The target is a helix-turn-helix transcriptional regulator from Hyphomicrobiaceae, possibly a single domain of the protein.

Target sequence: MTVDTESRLSPRELQCLGLLALGHSNDGIAKEIGIRPPTVAMHLANARAKLKAVTREHAVAIAVSRGLIRV

Starting minibinder sequence: SEREEYKELFLLLVKLVKEDGPDFFETLGREVPPENKELFEAFKLFLADAAENPDDLAAFFDEDALDSIEFFFKRNPPVAKRAKEFFKALQ

The predicted pose of the binder on its target:
């Protein structure tokens, strides 16, 4: 399996990735969900690492294709 | 517990960021594999934010933040080892 046990996205990671897919910046995501921008950056970086994506755009594409988020 | 251990290690890194100045991240960065470079950059921002906002540290230890800290250290064991070495050197 290309996804290991550590690649399951957390609820916050899914939330951040979904808002990224809708075109929000890290600051916009932070404002929307009420957390600090560096915390958003950490969630997105973890999500990218868990999905083994090479870019943030690739992470969004993988997440959509697997049904983890919707655009 | 392992989760509590990673929390303590994060607090140590926050302290080291505040005390050791600019070379700290360069030293840790040498332990980060190339595939984890973006993760490390995000972690550095997270650490710097914690170091600059000590009154808000409780916000860094909610369940989602702890999951993120734990994932980072599990993904980067040499960074965790290096941080423990810094802590021992300060004793």
């Amino acid at each position: 399996m290309t996804v290991d046990t550590e690649s399951r996205l957390s609820p916050r990671e899914l939330q951040c990735l979904g808002l990224l897919a809708l075109g929000h910046s890290n600051d916009g995501i932070a404002k929307e969900i009420g957390i600090r921008p560096p915390t958003v950056a950490m969630h997105l970086a973890n999500a990218r690492a868990k999905l083994k994506a090479v870019t943030r755009e690739h992470a969004v594409a993988i997440a959509v294709s697997r049904g983890l988020i919707r655009v | 517990s392992e989760r509590e251990e990673y929390k303590e290690l994060f607090l140590l890194l926050v302290k080291l960021v505040k005390e050791d100045g600019p070379d700290f991240f360069e030293t840790l960065g040498r332990e980060v594999p190339p595939e984890n470079k973006e993760l490390f950059e995000a972690f550095k921002l997270f650490l710097a934010d914690a170091a600059e906002n000590p009154d808000d540290l409780a916000a860094f230890f909610d369940e989602d933040a702890l999951d993120s800290i734990e994932f980072f250290f599990k993904r980067n064991p040499p960074v965790a080892k290096r941080a423990k070495e810094f802590f021992k050197a300060l004793q």

All structures here are predicted, and every change in binding is computed from them rather than measured.

The first design makes the replacement S68Y in binder helix 5, where the serine rests against target M42 and hydrogen bonds to H43 and N46. It underperforms the starting sequence in silico. No reliable binding pose emerges, probably because a tyrosine ring is too large for a spot suited to a small hydroxyl side chain.

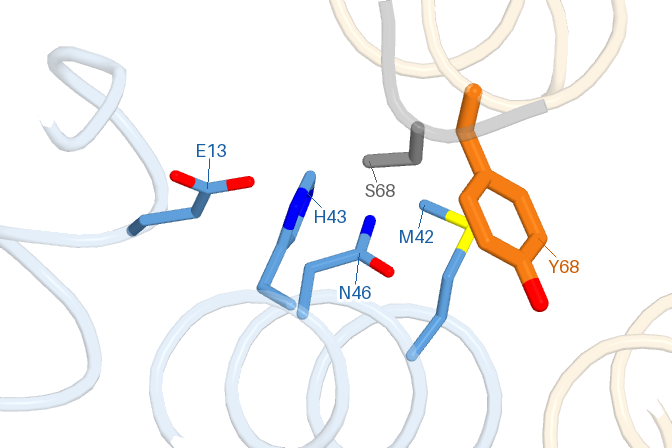
S68Y near target M42, H43 and N46, with the old side chain in gray, the new one in orange and target residues in blue. These views use one predicted model apiece and draw its polar contacts as dashes; a bond that most other predictions lack is treated as absent in the text.

D49E lengthens a helix 3 aspartate that lies against target R36 and P38 and forms a salt bridge with the arginine. The replacement is predicted to impair binding, and the placement of the binder becomes uncertain. Since the charge is unchanged, the extra methylene may put the carboxylate out of register with R36.

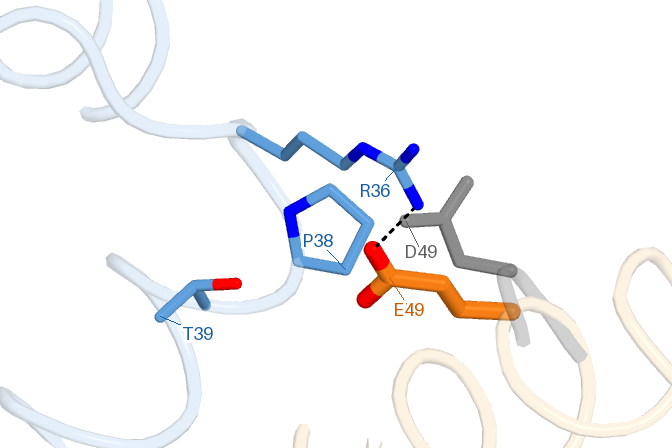
D49E with target R36, P38 and T39.

L39Q replaces a helix 3 leucine that packs against target A45 and N46. This design scores above the starting sequence and becomes the parent sequence. The glutamine hydrogen bonds to N46, which suggests that this polar target residue is better matched by an amide than by a hydrocarbon.

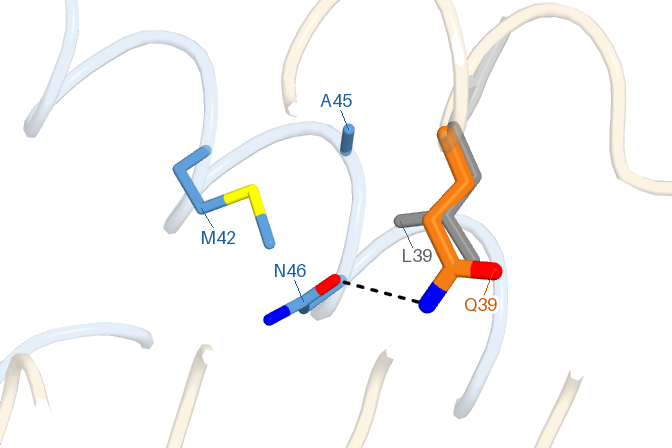
L39Q with target M42, A45 and N46.

D67N removes the charge from a helix 5 residue with no consistent target contact. The design scores about level with the parent sequence and is not kept. The asparagine also stays clear of the target, so the charge here seems to matter little.

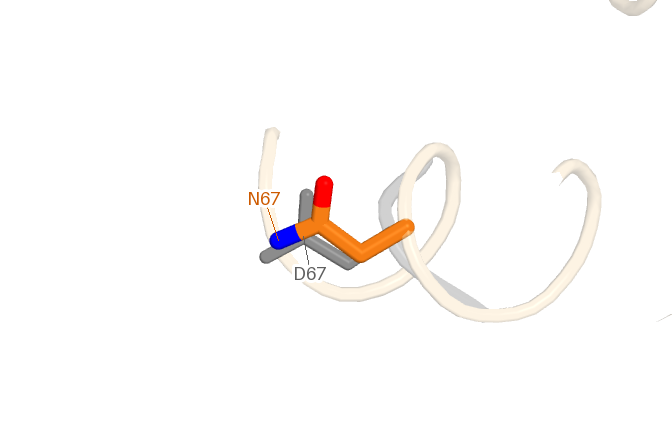
D67N, with no target residue close enough to be drawn.

E38I+F46D alters two helix 3 residues: the glutamate lies along target R48 and pairs with its charge, while the phenylalanine touches target T39. The calculation strongly disfavors the combination and finds no dependable pose. Giving up a salt bridge and putting a carboxylate in place of a packed ring could both be costly, but their effects cannot be separated.

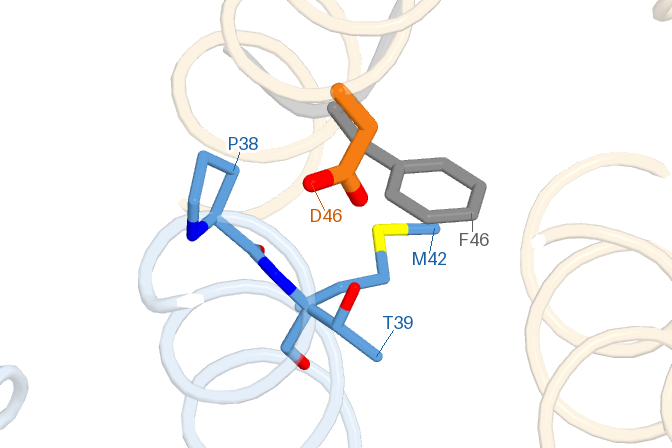
F46D with target P38, T39 and M42, the variant laid onto the earlier design's pose.

A65N puts an amide on helix 5, at an alanine that makes no regular contact with the target. It is predicted to improve binding by a large margin and joins Q39 in the parent sequence. The asparagine only grazes target T39 and H43. Elsewhere, binder F46 gains contact with M42 and binder N53 with R36, while binder S68 loses its packing on M42. The benefit may come from a small shift in how the binder sits, since the asparagine's own contacts hardly explain it.

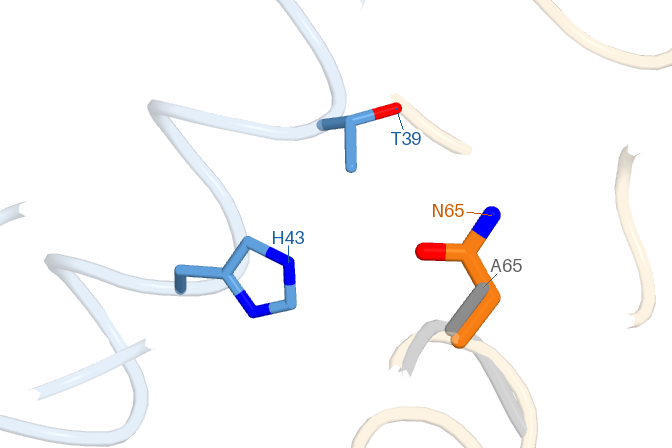
A65N with target T39 and H43.

F71H swaps out the helix 5 phenylalanine that covers target N46, A49 and K50. The design scores below the parent sequence. Histidine keeps only the K50 contact. Binder S68 gains a hydrogen bond to N46, and binder D67 pairs with K50 but also approaches the like charge of target E13. The smaller, more polar ring probably covers this patch less well.

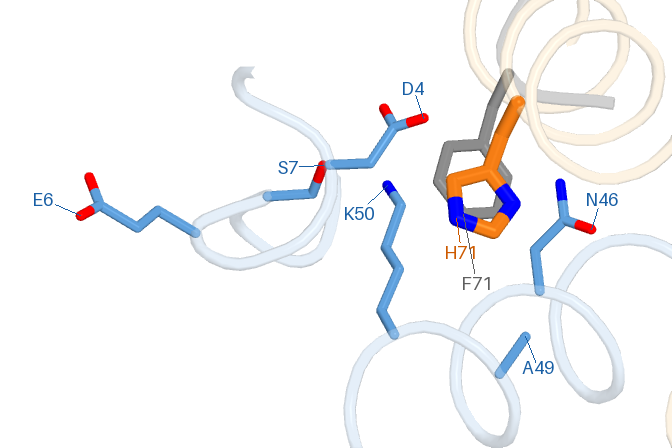
F71H with nearby target residues, including N46, A49 and K50.

In R75I, the residue replaced is a binder loop arginine that leans on target A49. The replacement is disfavored by the calculation. Isoleucine only brushes A49, and binder A42 and F43 lose their packing on M42, as does N53 on R36. New contacts from binder Q39, F60 and N65 apparently do not compensate. A long, flexible, polar side chain may suit this loop better than a branched hydrophobic one.

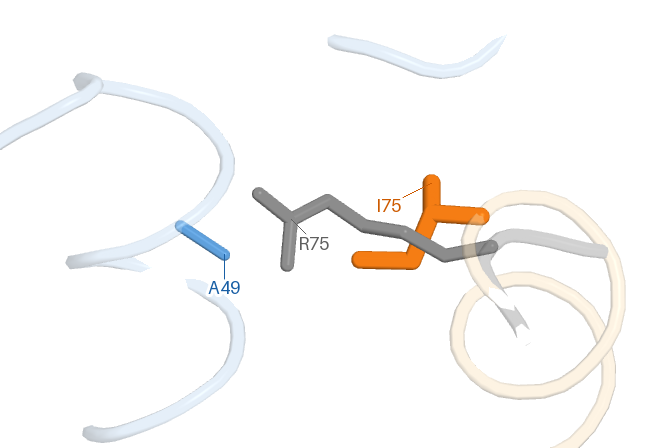
R75I beside target A49.

L45Q changes a helix 3 leucine that just reaches target P38. This design underperforms the parent sequence in silico. The glutamine contact with P38 is equally marginal, but target R36 loses binder N53 and its salt bridge to binder D56. Binder F60 moves onto R36 and S68 onto M42. The cost is probably indirect, as little changes in the position's own contact.

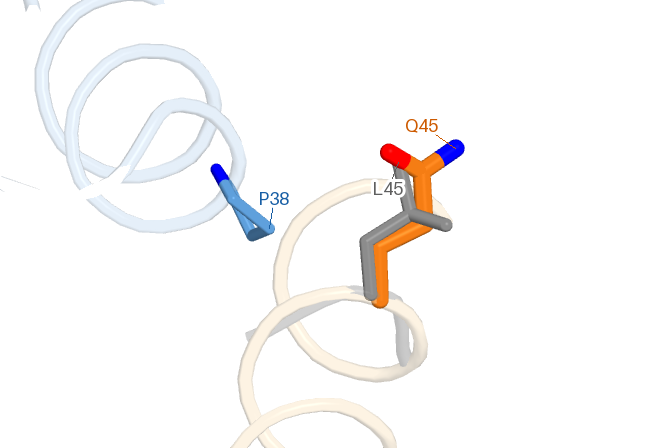
L45Q beside target P38.

F43W enlarges a helix 3 ring that sits on target M42. The prediction is for impaired binding. Tryptophan still contacts M42, but binder A42 no longer does, and binder N53 and D56 both let go of R36. Although binder N65 and S68 gain hydrogen bonds, the larger ring appears to disturb the fit around the methionine.

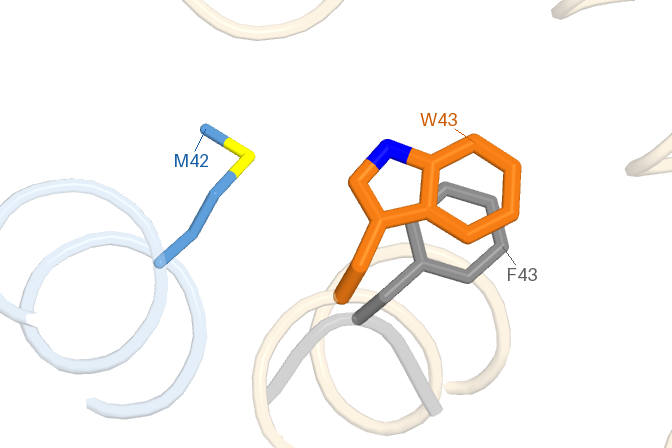
F43W beside target M42.

N53Q+F60L combines a longer amide at a binder loop position that packs on target R36 with a smaller side chain at a helix 4 position that skims R36 and T39. The pair scores below the parent sequence. Q53 now only grazes R36, and L60 has no lasting contact. The salt bridge from binder D56 to R36 disappears, as does the packing of binder A42 and F43 on M42, while N65 and S68 gain contacts. A looser hold on R36 is a plausible cause, though neither replacement can be singled out.

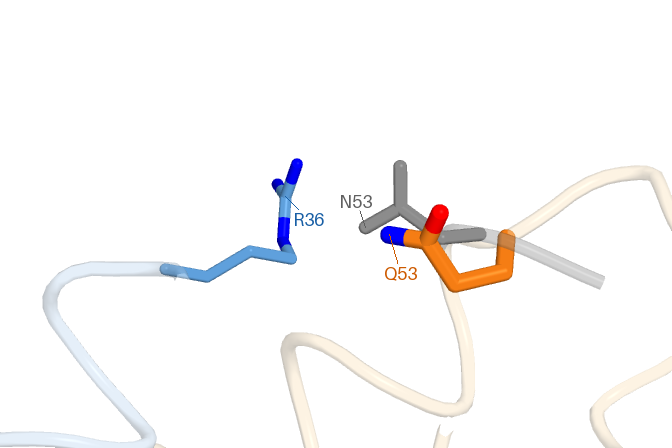
N53Q beside target R36.

F46Y adds a hydroxyl to the binder ring that lies across target T39 and M42. The calculation disfavors it. Tyrosine keeps both contacts, and binder S68 gains one with M42, but binder A42 comes off M42 and N53 and D56 come off R36. This site may have little tolerance for a polar group, even on an otherwise identical ring.

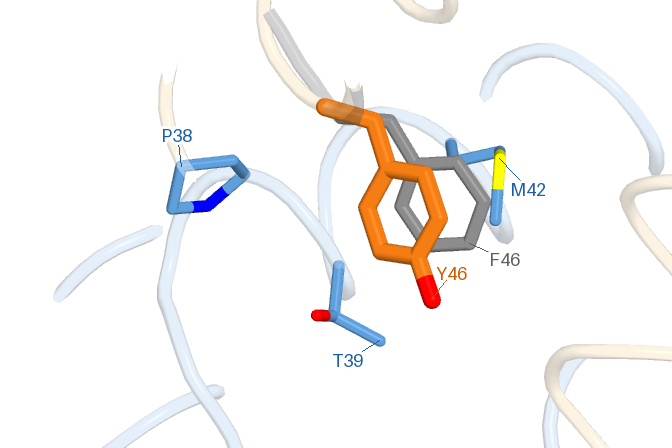
F46Y with target P38, T39 and M42.

F46R+D49N replaces that same ring over target T39 and M42, together with the aspartate that touches P38 and pairs with R36. The design scores far below the parent sequence, and its pose cannot be assigned with confidence. Adding a positive charge and removing a negative one near R36 probably sets up repulsion, and the aromatic packing is given up too. The share of each replacement is unknown.

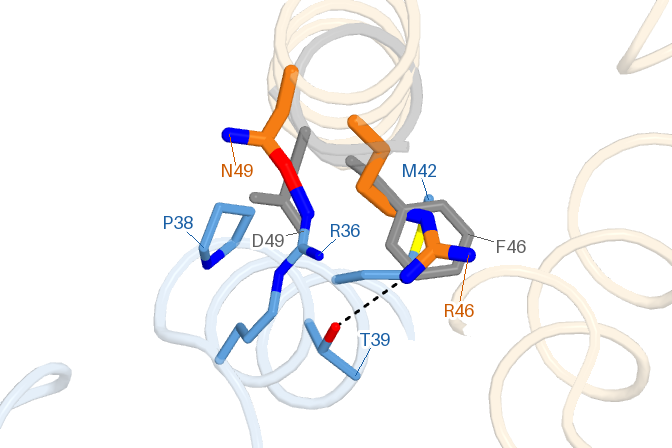
F46R+D49N with target R36, P38, T39 and M42.

E38D+R75K makes two replacements that preserve charge, at the binder glutamate paired with target R48 and at the loop arginine resting on target A49. The design outperforms the parent sequence in silico, and both replacements are carried forward. D38 keeps the salt bridge and also packs against R48. K75 gives up the A49 contact and sits near the like charge of target K52. A snugger fit at R48 could account for the gain, but neither replacement is tested alone.

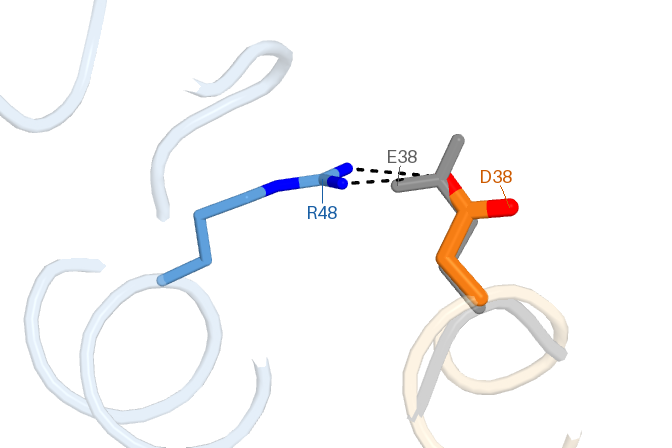
E38D beside target R48.

D49F puts an aromatic ring in place of the binder aspartate that contacts target R36 and P38. It is predicted to impair binding severely, and no trustworthy pose is found. Phenylalanine cannot form the salt bridge and is much bulkier, consistent with a site that needs a short acid.

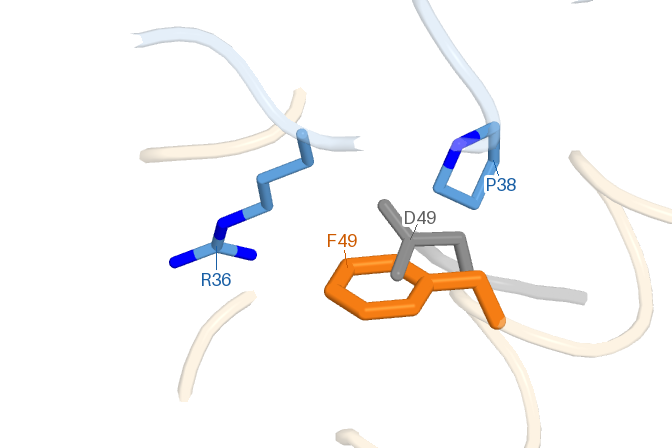
D49F with target R36 and P38.

D23G+K74G strips the side chains from residues in binder helices 2 and 5, neither of which touches the target consistently. The design underperforms the new parent sequence in silico. The glycines make no steady contact either, while at target R36 binder F60 comes in and N53 and D56 drop away. Glycine tends to destabilize helices, so one or both replacements may loosen the scaffold.

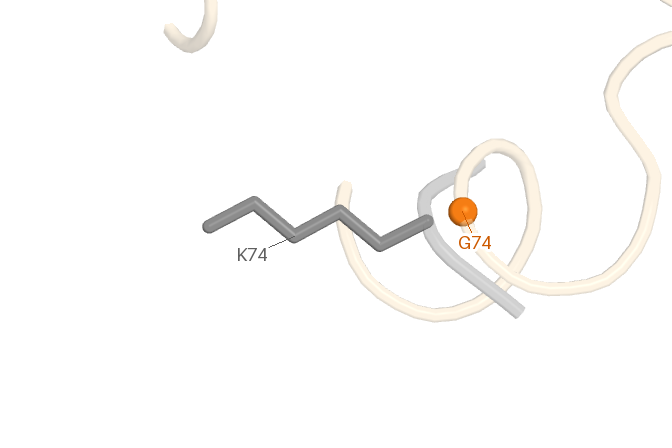
K74G, with no target residue close enough to be drawn.

D49E returns, now in the parent sequence carrying D38, Q39, N65 and K75, where the aspartate still packs on target R36 and P38 and forms its salt bridge. The calculation disfavors it heavily, and again the binder has no well-defined pose. Seeing this in two backgrounds supports the inference that side-chain length matters here, as well as charge.

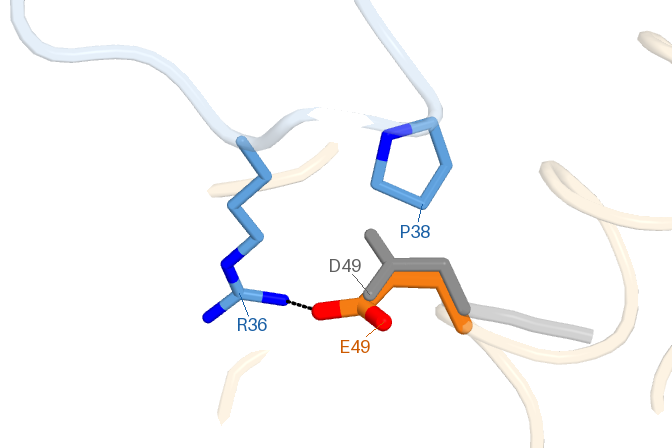
D49E with target R36 and P38.

The best design overall is the starting sequence with E38D+L39Q+A65N+R75K. It scores far above the start, and its interface is predicted with confidence.

Final sequence: SEREEYKELFLLLVKLVKEDGPDFFETLGREVPPENKDQFEAFKLFLADAAENPDDLAAFFDEDNLDSIEFFFKKNPPVAKRAKEFFKALQ

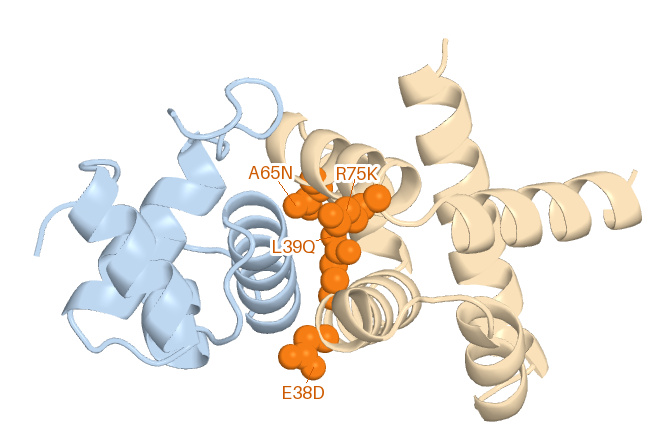
The final complex, with the target in pale blue, the binder in pale orange and side chains that differ from the start as orange spheres.

Against this target, the predictions favor a compact nonpolar patch on M42, flanked by acids that meet the target's arginines. Binder A42, F43, F46 and F72 surround M42, with F46 also covering T39, while F71 lies over target N46, A49 and K50. Phenylalanine is preferred to tryptophan at 43, tyrosine at 46 and histidine at 71.

Among the acids, the clearest preference is for aspartate at binder 49, facing target R36 and P38. Binder N53 and D56 also hold R36, and several disfavored designs lose those contacts. Binder D64 pairs with target R12, and an acid at 38 with R48, where the best design uses aspartate alongside K75. Around target H43 and N46, the calculation favors modest polar side chains: glutamine at binder 39, asparagine at 65 and serine at 68.

The predictions argue against bulk at binder 68, a longer or aromatic residue at 49, and isoleucine at 75. They also disfavor the combinations that put a charge at 46 or glycines in the helices. Even at the margin, as with L45Q, a replacement can lower predicted binding while its own contact looks unchanged.